User: The target is a DUF4054 domain-containing protein from Nostocales.

Target sequence: MITPSDFLANYDEFQTLEESKIQAAINEAAVFCPADVWQDKRALAVSLVTAHILAMRWLQIGAIAASAVQNAKGKDANNRMDSDSWFTGTVWGQQYLQMRRGLPVSGFVI

Starting minibinder: SKELKKLFKEKEKEFRKEYKEIRKENKGDPHQIIVEAQDLAFAFIGKAVKILKEKVKNLSEKERKKFLKKVEEELKKKFKKLIKELAKEQ

Predicted complex (target, then binder):
Amino acid sequence: MITPSDFLANYDEFQTLEESKIQAAINEAAVFCPADVWQDKRALAVSLVTAHILAMRWLQIGAIAASAVQNAKGKDANNRMDSDSWFTGTVWGQQYLQMRRGLPVSGFVI
Amino acid sequence: SKELKKLFKEKEKEFRKEYKEIRKENKGDPHQIIVEAQDLAFAFIGKAVKILKEKVKNLSEKERKKFLKKVEEELKKKFKKLIKELAKEQ
Repeated sequence: MITPSDFLANYDEFQTLEESKIQAAINEAAVFCPADVWQDKRALAVSLVTAHILAMRWLQIGAIAASAVQNAKGKDANNRMDSDSWFTGTVWGQQYLQMRRGLPVSGFVI
Repeated sequence: SKELKKLFKEKEKEFRKEYKEIRKENKGDPHQIIVEAQDLAFAFIGKAVKILKEKVKNLSEKERKKFLKKVEEELKKKFKKLIKELAKEQ
């Protein structure tokens, strides 16, 4: 699992946050990145979700605006918004979704 | 301080220029405009903090950390307000 130092090496936008807050976000991010699914890409995936979690806490504008727009469009579309709509609120969350889409289906064995 | 106000004013000008490009590239997608504006604000805040970090290297580590944290909090507040204002002008 990556450490706060590992995270900050590439995400120094968060350099002023307390280490404990970064560690908590890393622990939360790990829930979205099972090791058996992500394997050698896990460190990057955890980093992206960590950045996403921290960004959603910092500037809530994107989350609020995204939710309002998606709700309006969802009424006009035939589909409900998917459970991933929260991840669309930052560029890091969007990158995570794109990488997840490229993964093999976990537990799909024939 | 006066230095911070001047730095923010310069960064606000640059931000507004780049925001126009974000709007152009994402016309018809207000969600994506806000998402990319948010990302731009993070980049601008990070850059401003790095500039000020060099200017206060004479201070003790404790004083420098306290100063930079205060600067970052103020910049977050200002960019959050700026993004909200720009989003209304769509």

Every structure here is predicted, and each verdict on binding is computed from those models rather than measured.

What happens with V35A+K80R in the binder?

Advisor: V35 rests on target G89, T90 and V91, and K80 on target L59 and I61. Predicted binding is far weaker, with no reliable binding arrangement. Alanine may leave a gap, but the two effects cannot be separated.

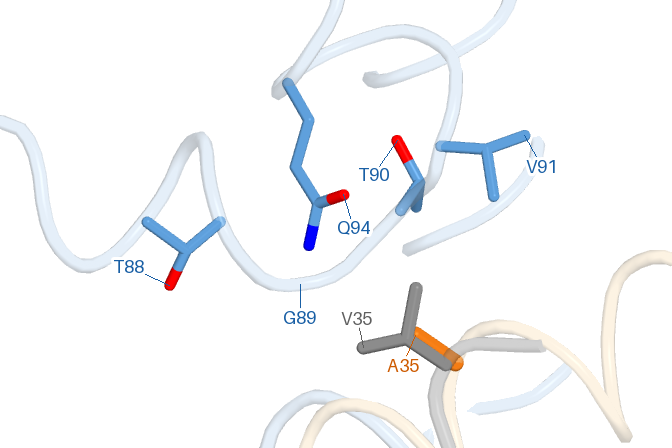
V35A is overlaid on the earlier pose near target G89, T90 and V91, with the old side chain gray, the new orange and the target blue. Dashes in these pictures mark polar contacts in a single prediction; the text counts only contacts that most of the models share.

User: What about K50I?

Advisor: K50 forms a salt bridge with target D12. Predicted affinity falls. Isoleucine only grazes target D12 and Q15, so losing the charge pair is the likely cost.

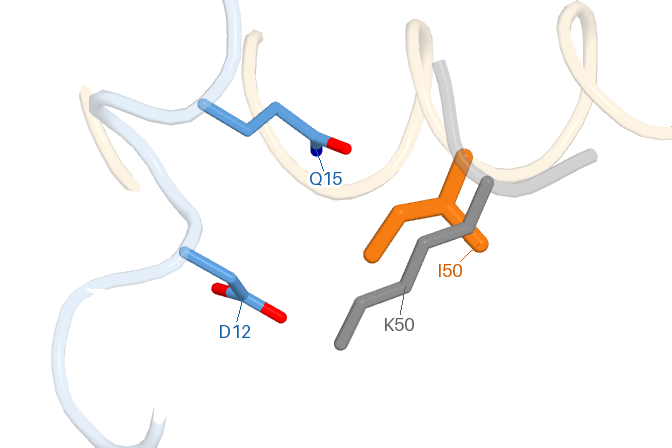
K50I is shown beside target D12 and Q15.

User: And I34L+V35T+Q38V?

Advisor: I34 touches target I61 and A65, V35 covers target G89 through V91, and Q38 hydrogen-bonds to the target backbone at G62 and G89. The calculation strongly disfavors this combination and cannot place the binder confidently. Lost hydrogen bonds or a more polar position 35 could contribute.

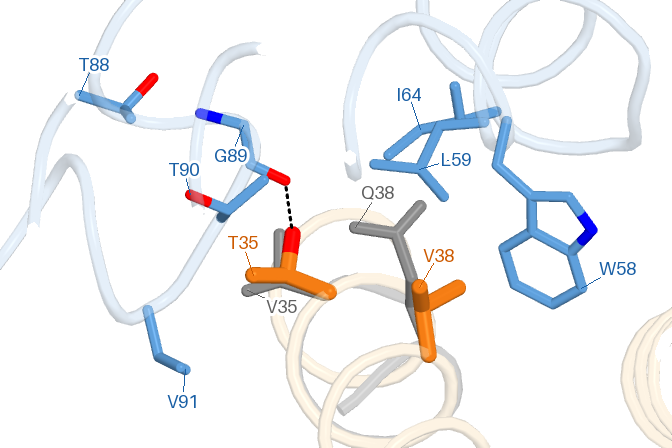
V35T and Q38V appear with target W58, L59, G89 and V91.

User: How does H31K+I34V+Q38F fare?

Advisor: Besides I34 and Q38, this replaces H31, which contacts target V69 and hydrogen-bonds to target T88. The set is predicted to be harmless but no improvement, so the starting design remains the baseline. K31 keeps a bond to T88, V34 meets target A65 and A68, and F38 lies against target L59, I61 and I64. Nonpolar packing may offset glutamine's lost bonds.

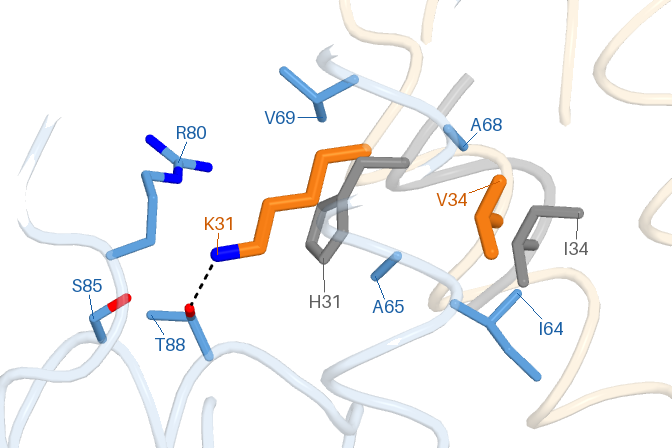
H31K and I34V are drawn with target A65, A68, V69 and T88.

User: What does I34T+F42Y do?

Advisor: I34 leans on target I61 and A65, while F42 nestles among target A55, W58, L59 and W92. The variant is predicted to bind far more weakly, and its placement is uncertain. Both substitutions add hydroxyls, which these nonpolar surfaces may accommodate poorly.

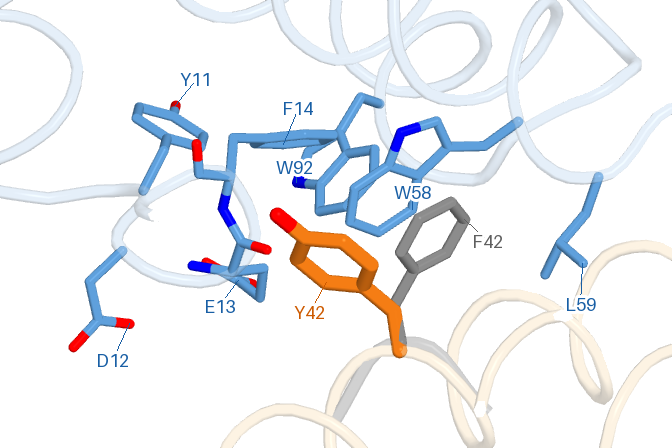
F42Y is overlaid on the earlier pose near target W58, L59 and W92.

User: And Q32K+I34M?

Advisor: Q32 hydrogen-bonds to target Q94, and I34 again starts against target I61 and A65. Predicted binding is weaker. Methionine keeps those neighbors and adds target I64, but K32 finds no lasting partner and binder K80 leaves target I61. The missing hydrogen bond plausibly contributes.

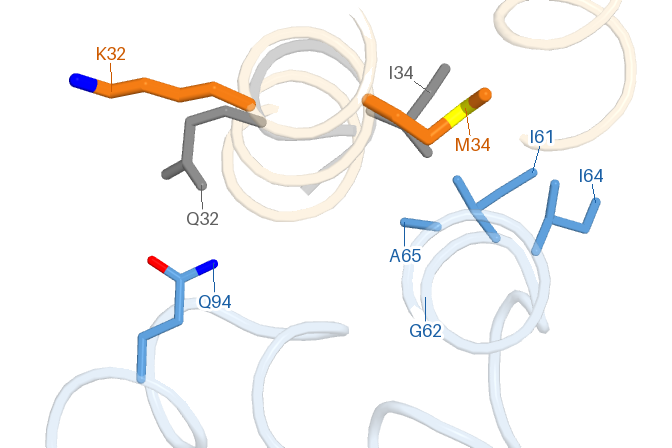
I34M and Q32K appear with target I61, I64, A65 and Q94.

User: What about Q32R alone?

Advisor: This replaces only the partner of target Q94. Predicted affinity falls sharply, and no dependable pose emerges. Together with Q32K, that suggests a neutral amide suits this site better than a long, positive side chain.

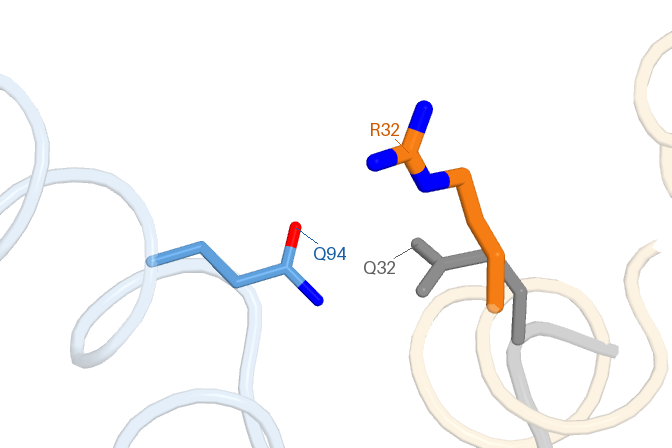
Q32R is shown near target Q94.

User: How about H31K+K84E?

Advisor: H31 touches target V69 and T88, while K84 has no consistent contact. Predicted binding is essentially unchanged, and the baseline stays. K31 still bonds to T88 and E84 reaches target I64, but binder K80 and I83 lose target I61, so gains and losses may cancel.

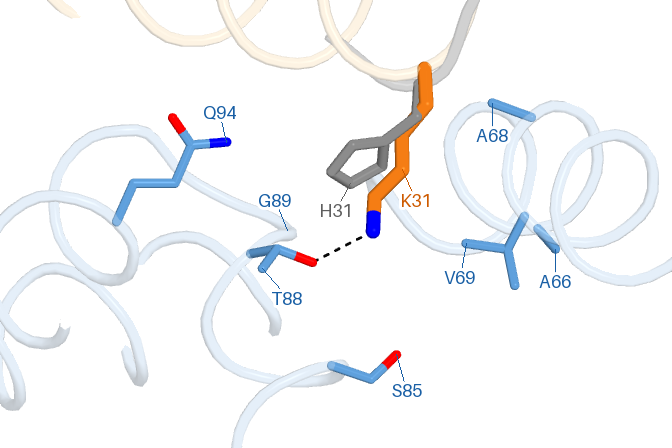
H31K is drawn with target V69 and T88.

User: And H31Y?

Advisor: The histidine's hydrogen bonds go to both the side chain and backbone of target T88. Predicted affinity rises, making H31Y part of the baseline. Tyrosine keeps the side-chain bond and contacts target A65. The binder shifts, and its Q38 trades backbone bonds for contact with target W58. The larger ring may encourage a better overall fit.

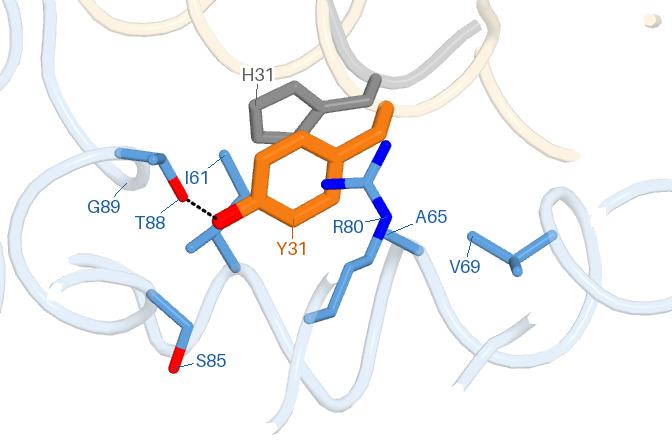
H31Y appears with target A65, V69 and T88.

User: What does D39H+V71H do on that baseline?

Advisor: D39 lies against target V91, and V71 has no regular target partner. The pair is predicted to be helpful and is carried forward. H39 touches target V91 and W92, while H71 stays unengaged. A ring probably suits that nonpolar patch better than a carboxylate, though this round isolates neither substitution.

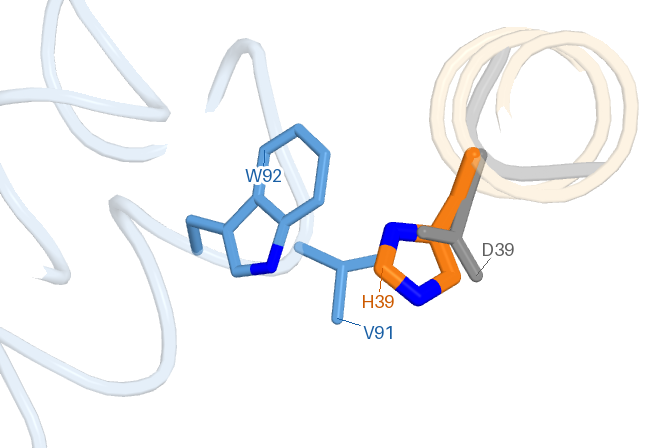
D39H is shown beside target V91 and W92.

User: What about E36L+K50E+K80E?

Advisor: E36 brushes target V91, K50 pairs with target D12, and K80 touches target W58 and bonds to its backbone. The calculation disfavors the set. L36 remains peripheral, and E80 only skims target L59 and I64. E50 bonds to target Q15 but sits near the negative D12, suggesting repulsion where there was attraction.

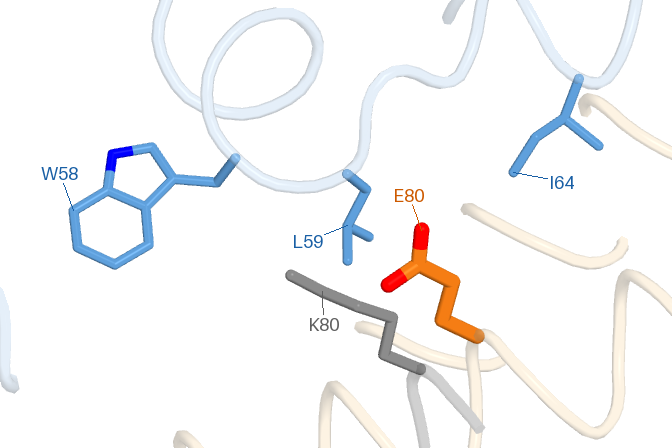
K80E is drawn with target W58, L59 and I64.

User: And D29N+I45V+V49A?

Advisor: D29, in a loop, has no stable contact, while I45 grazes target W58 and V49 rests on target Q15. Predicted binding is much weaker. None of the new residues holds a contact, and binder I34 and Q38 lose packing. Shorter side chains may undersupport the helix, although these contacts hardly explain so large a drop.

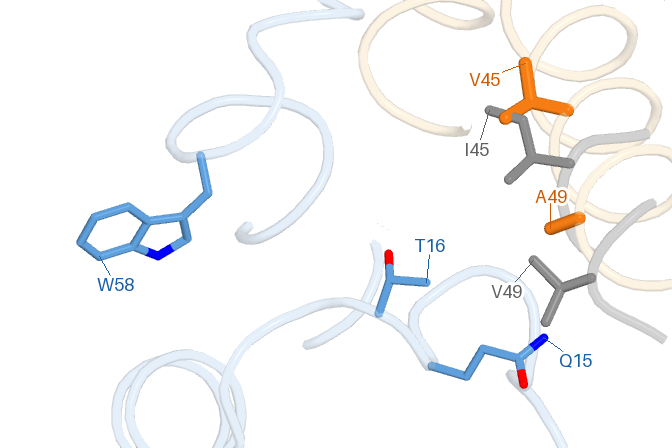
V49A and I45V appear with target Q15, T16 and W58.

User: How does Q38M+K69E+K76E fare?

Advisor: Q38 now touches target W58 and L59, K69 forms a salt bridge with target E18, and K76 lies along W58. The combination is predicted to be very harmful. M38 moves to target I61 and A65, E76 hydrogen-bonds to W58, and E69 has no partner. The broken salt bridge and rearranged packing may both matter.

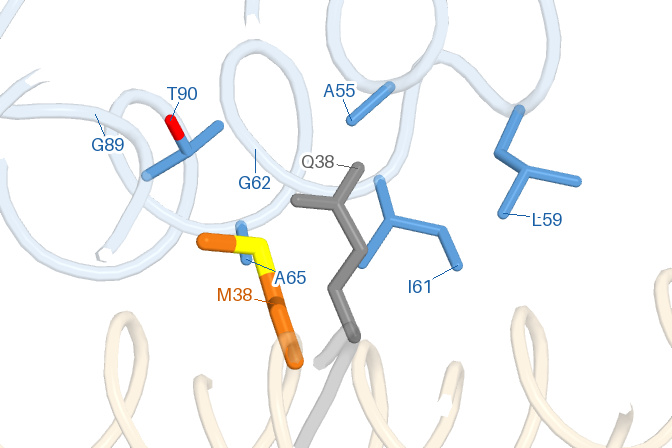
Q38M is shown with target L59, I61 and A65.

User: What about I34Q+A41D+I83V?

Advisor: I34 contacts target I61, A41 target W58, and I83 target W58 and L59. Predicted affinity falls steeply. Q34 only brushes target I64, A65 and A68, while D41 and V83 disengage. Polar or smaller replacements probably cover this hydrophobic surface poorly.

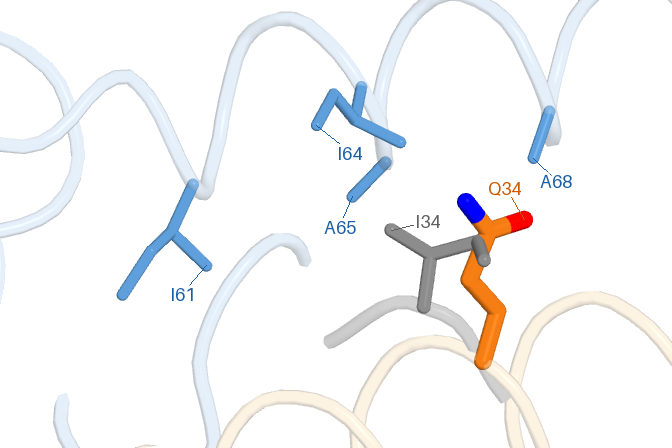
I34Q is drawn with target I61, I64, A65 and A68.

User: And F42D?

Advisor: F42 sits among target E13, F14, A55, W58 and W92. The variant is predicted to bind far more weakly, with no trustworthy pose. Aspartate likely removes packing while putting a negative charge into a largely nonpolar pocket beside E13.

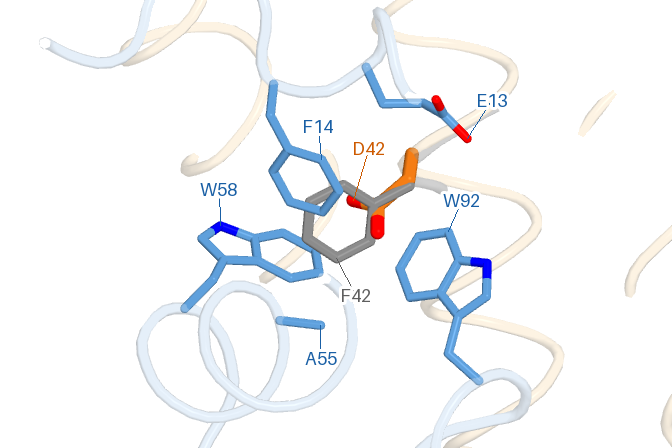
F42D is overlaid on the earlier pose among target E13, F14, A55, W58 and W92.

User: What does F42L+E72F+K76L do?

Advisor: F42 occupies that pocket, E72 hydrogen-bonds to target T16, and K76 touches target W58. Predicted binding is stronger, and all three join the baseline. Each new side chain meets target L59, both leucines reach target I61, L42 retains target W92, and F72 rests on T16. They plausibly form one hydrophobic cluster, so the credit stays with the set.

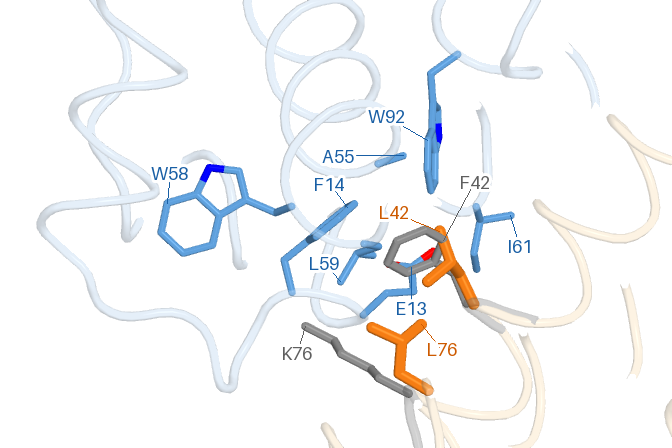
F42L and K76L appear with target W58, L59, I61 and W92.

User: Which design comes out best?

Advisor: The one carrying H31Y+D39H+F42L+V71H+E72F+K76L is predicted to bind far more tightly than the start, with a confidently modelled interface.

Final sequence: SKELKKLFKEKEKEFRKEYKEIRKENKGDPYQIIVEAQHLALAFIGKAVKILKEKVKNLSEKERKKFLKKHFEELLKKFKKLIKELAKEQ

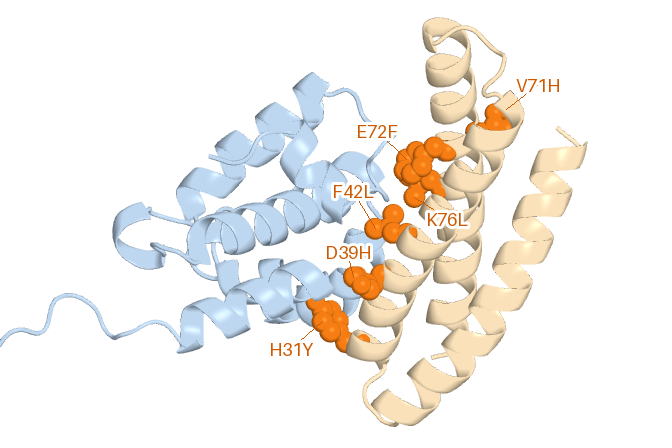
The final complex shows the target in pale blue, the binder in pale orange and the changed side chains as orange spheres.

User: What does this target want from a binder?

Advisor: The predictions favor nonpolar coverage of target L59, I61, I64 and W92 by the binder's second and third helices, here through L42, F72 and L76, supported by I34, I83 and H39. They also favor tyrosine at binder position 31 beside target T88, and valine at 35 against target G89 through V91, though that valine is only ever changed in combinations.

Around this core, they favor matched polar partners: binder Q32 with target Q94, and binder K50 with target D12. Binder Q38 bonds to the target backbone, although phenylalanine there is tolerated in one combination.

The calculation disfavors positive charge at 32, losing it at 50, and aspartate at 42. Less certainly, because the substitutions come in groups, it argues against polar residues at 34, 35 or 41 and smaller ones at 35, 45, 49 or 83.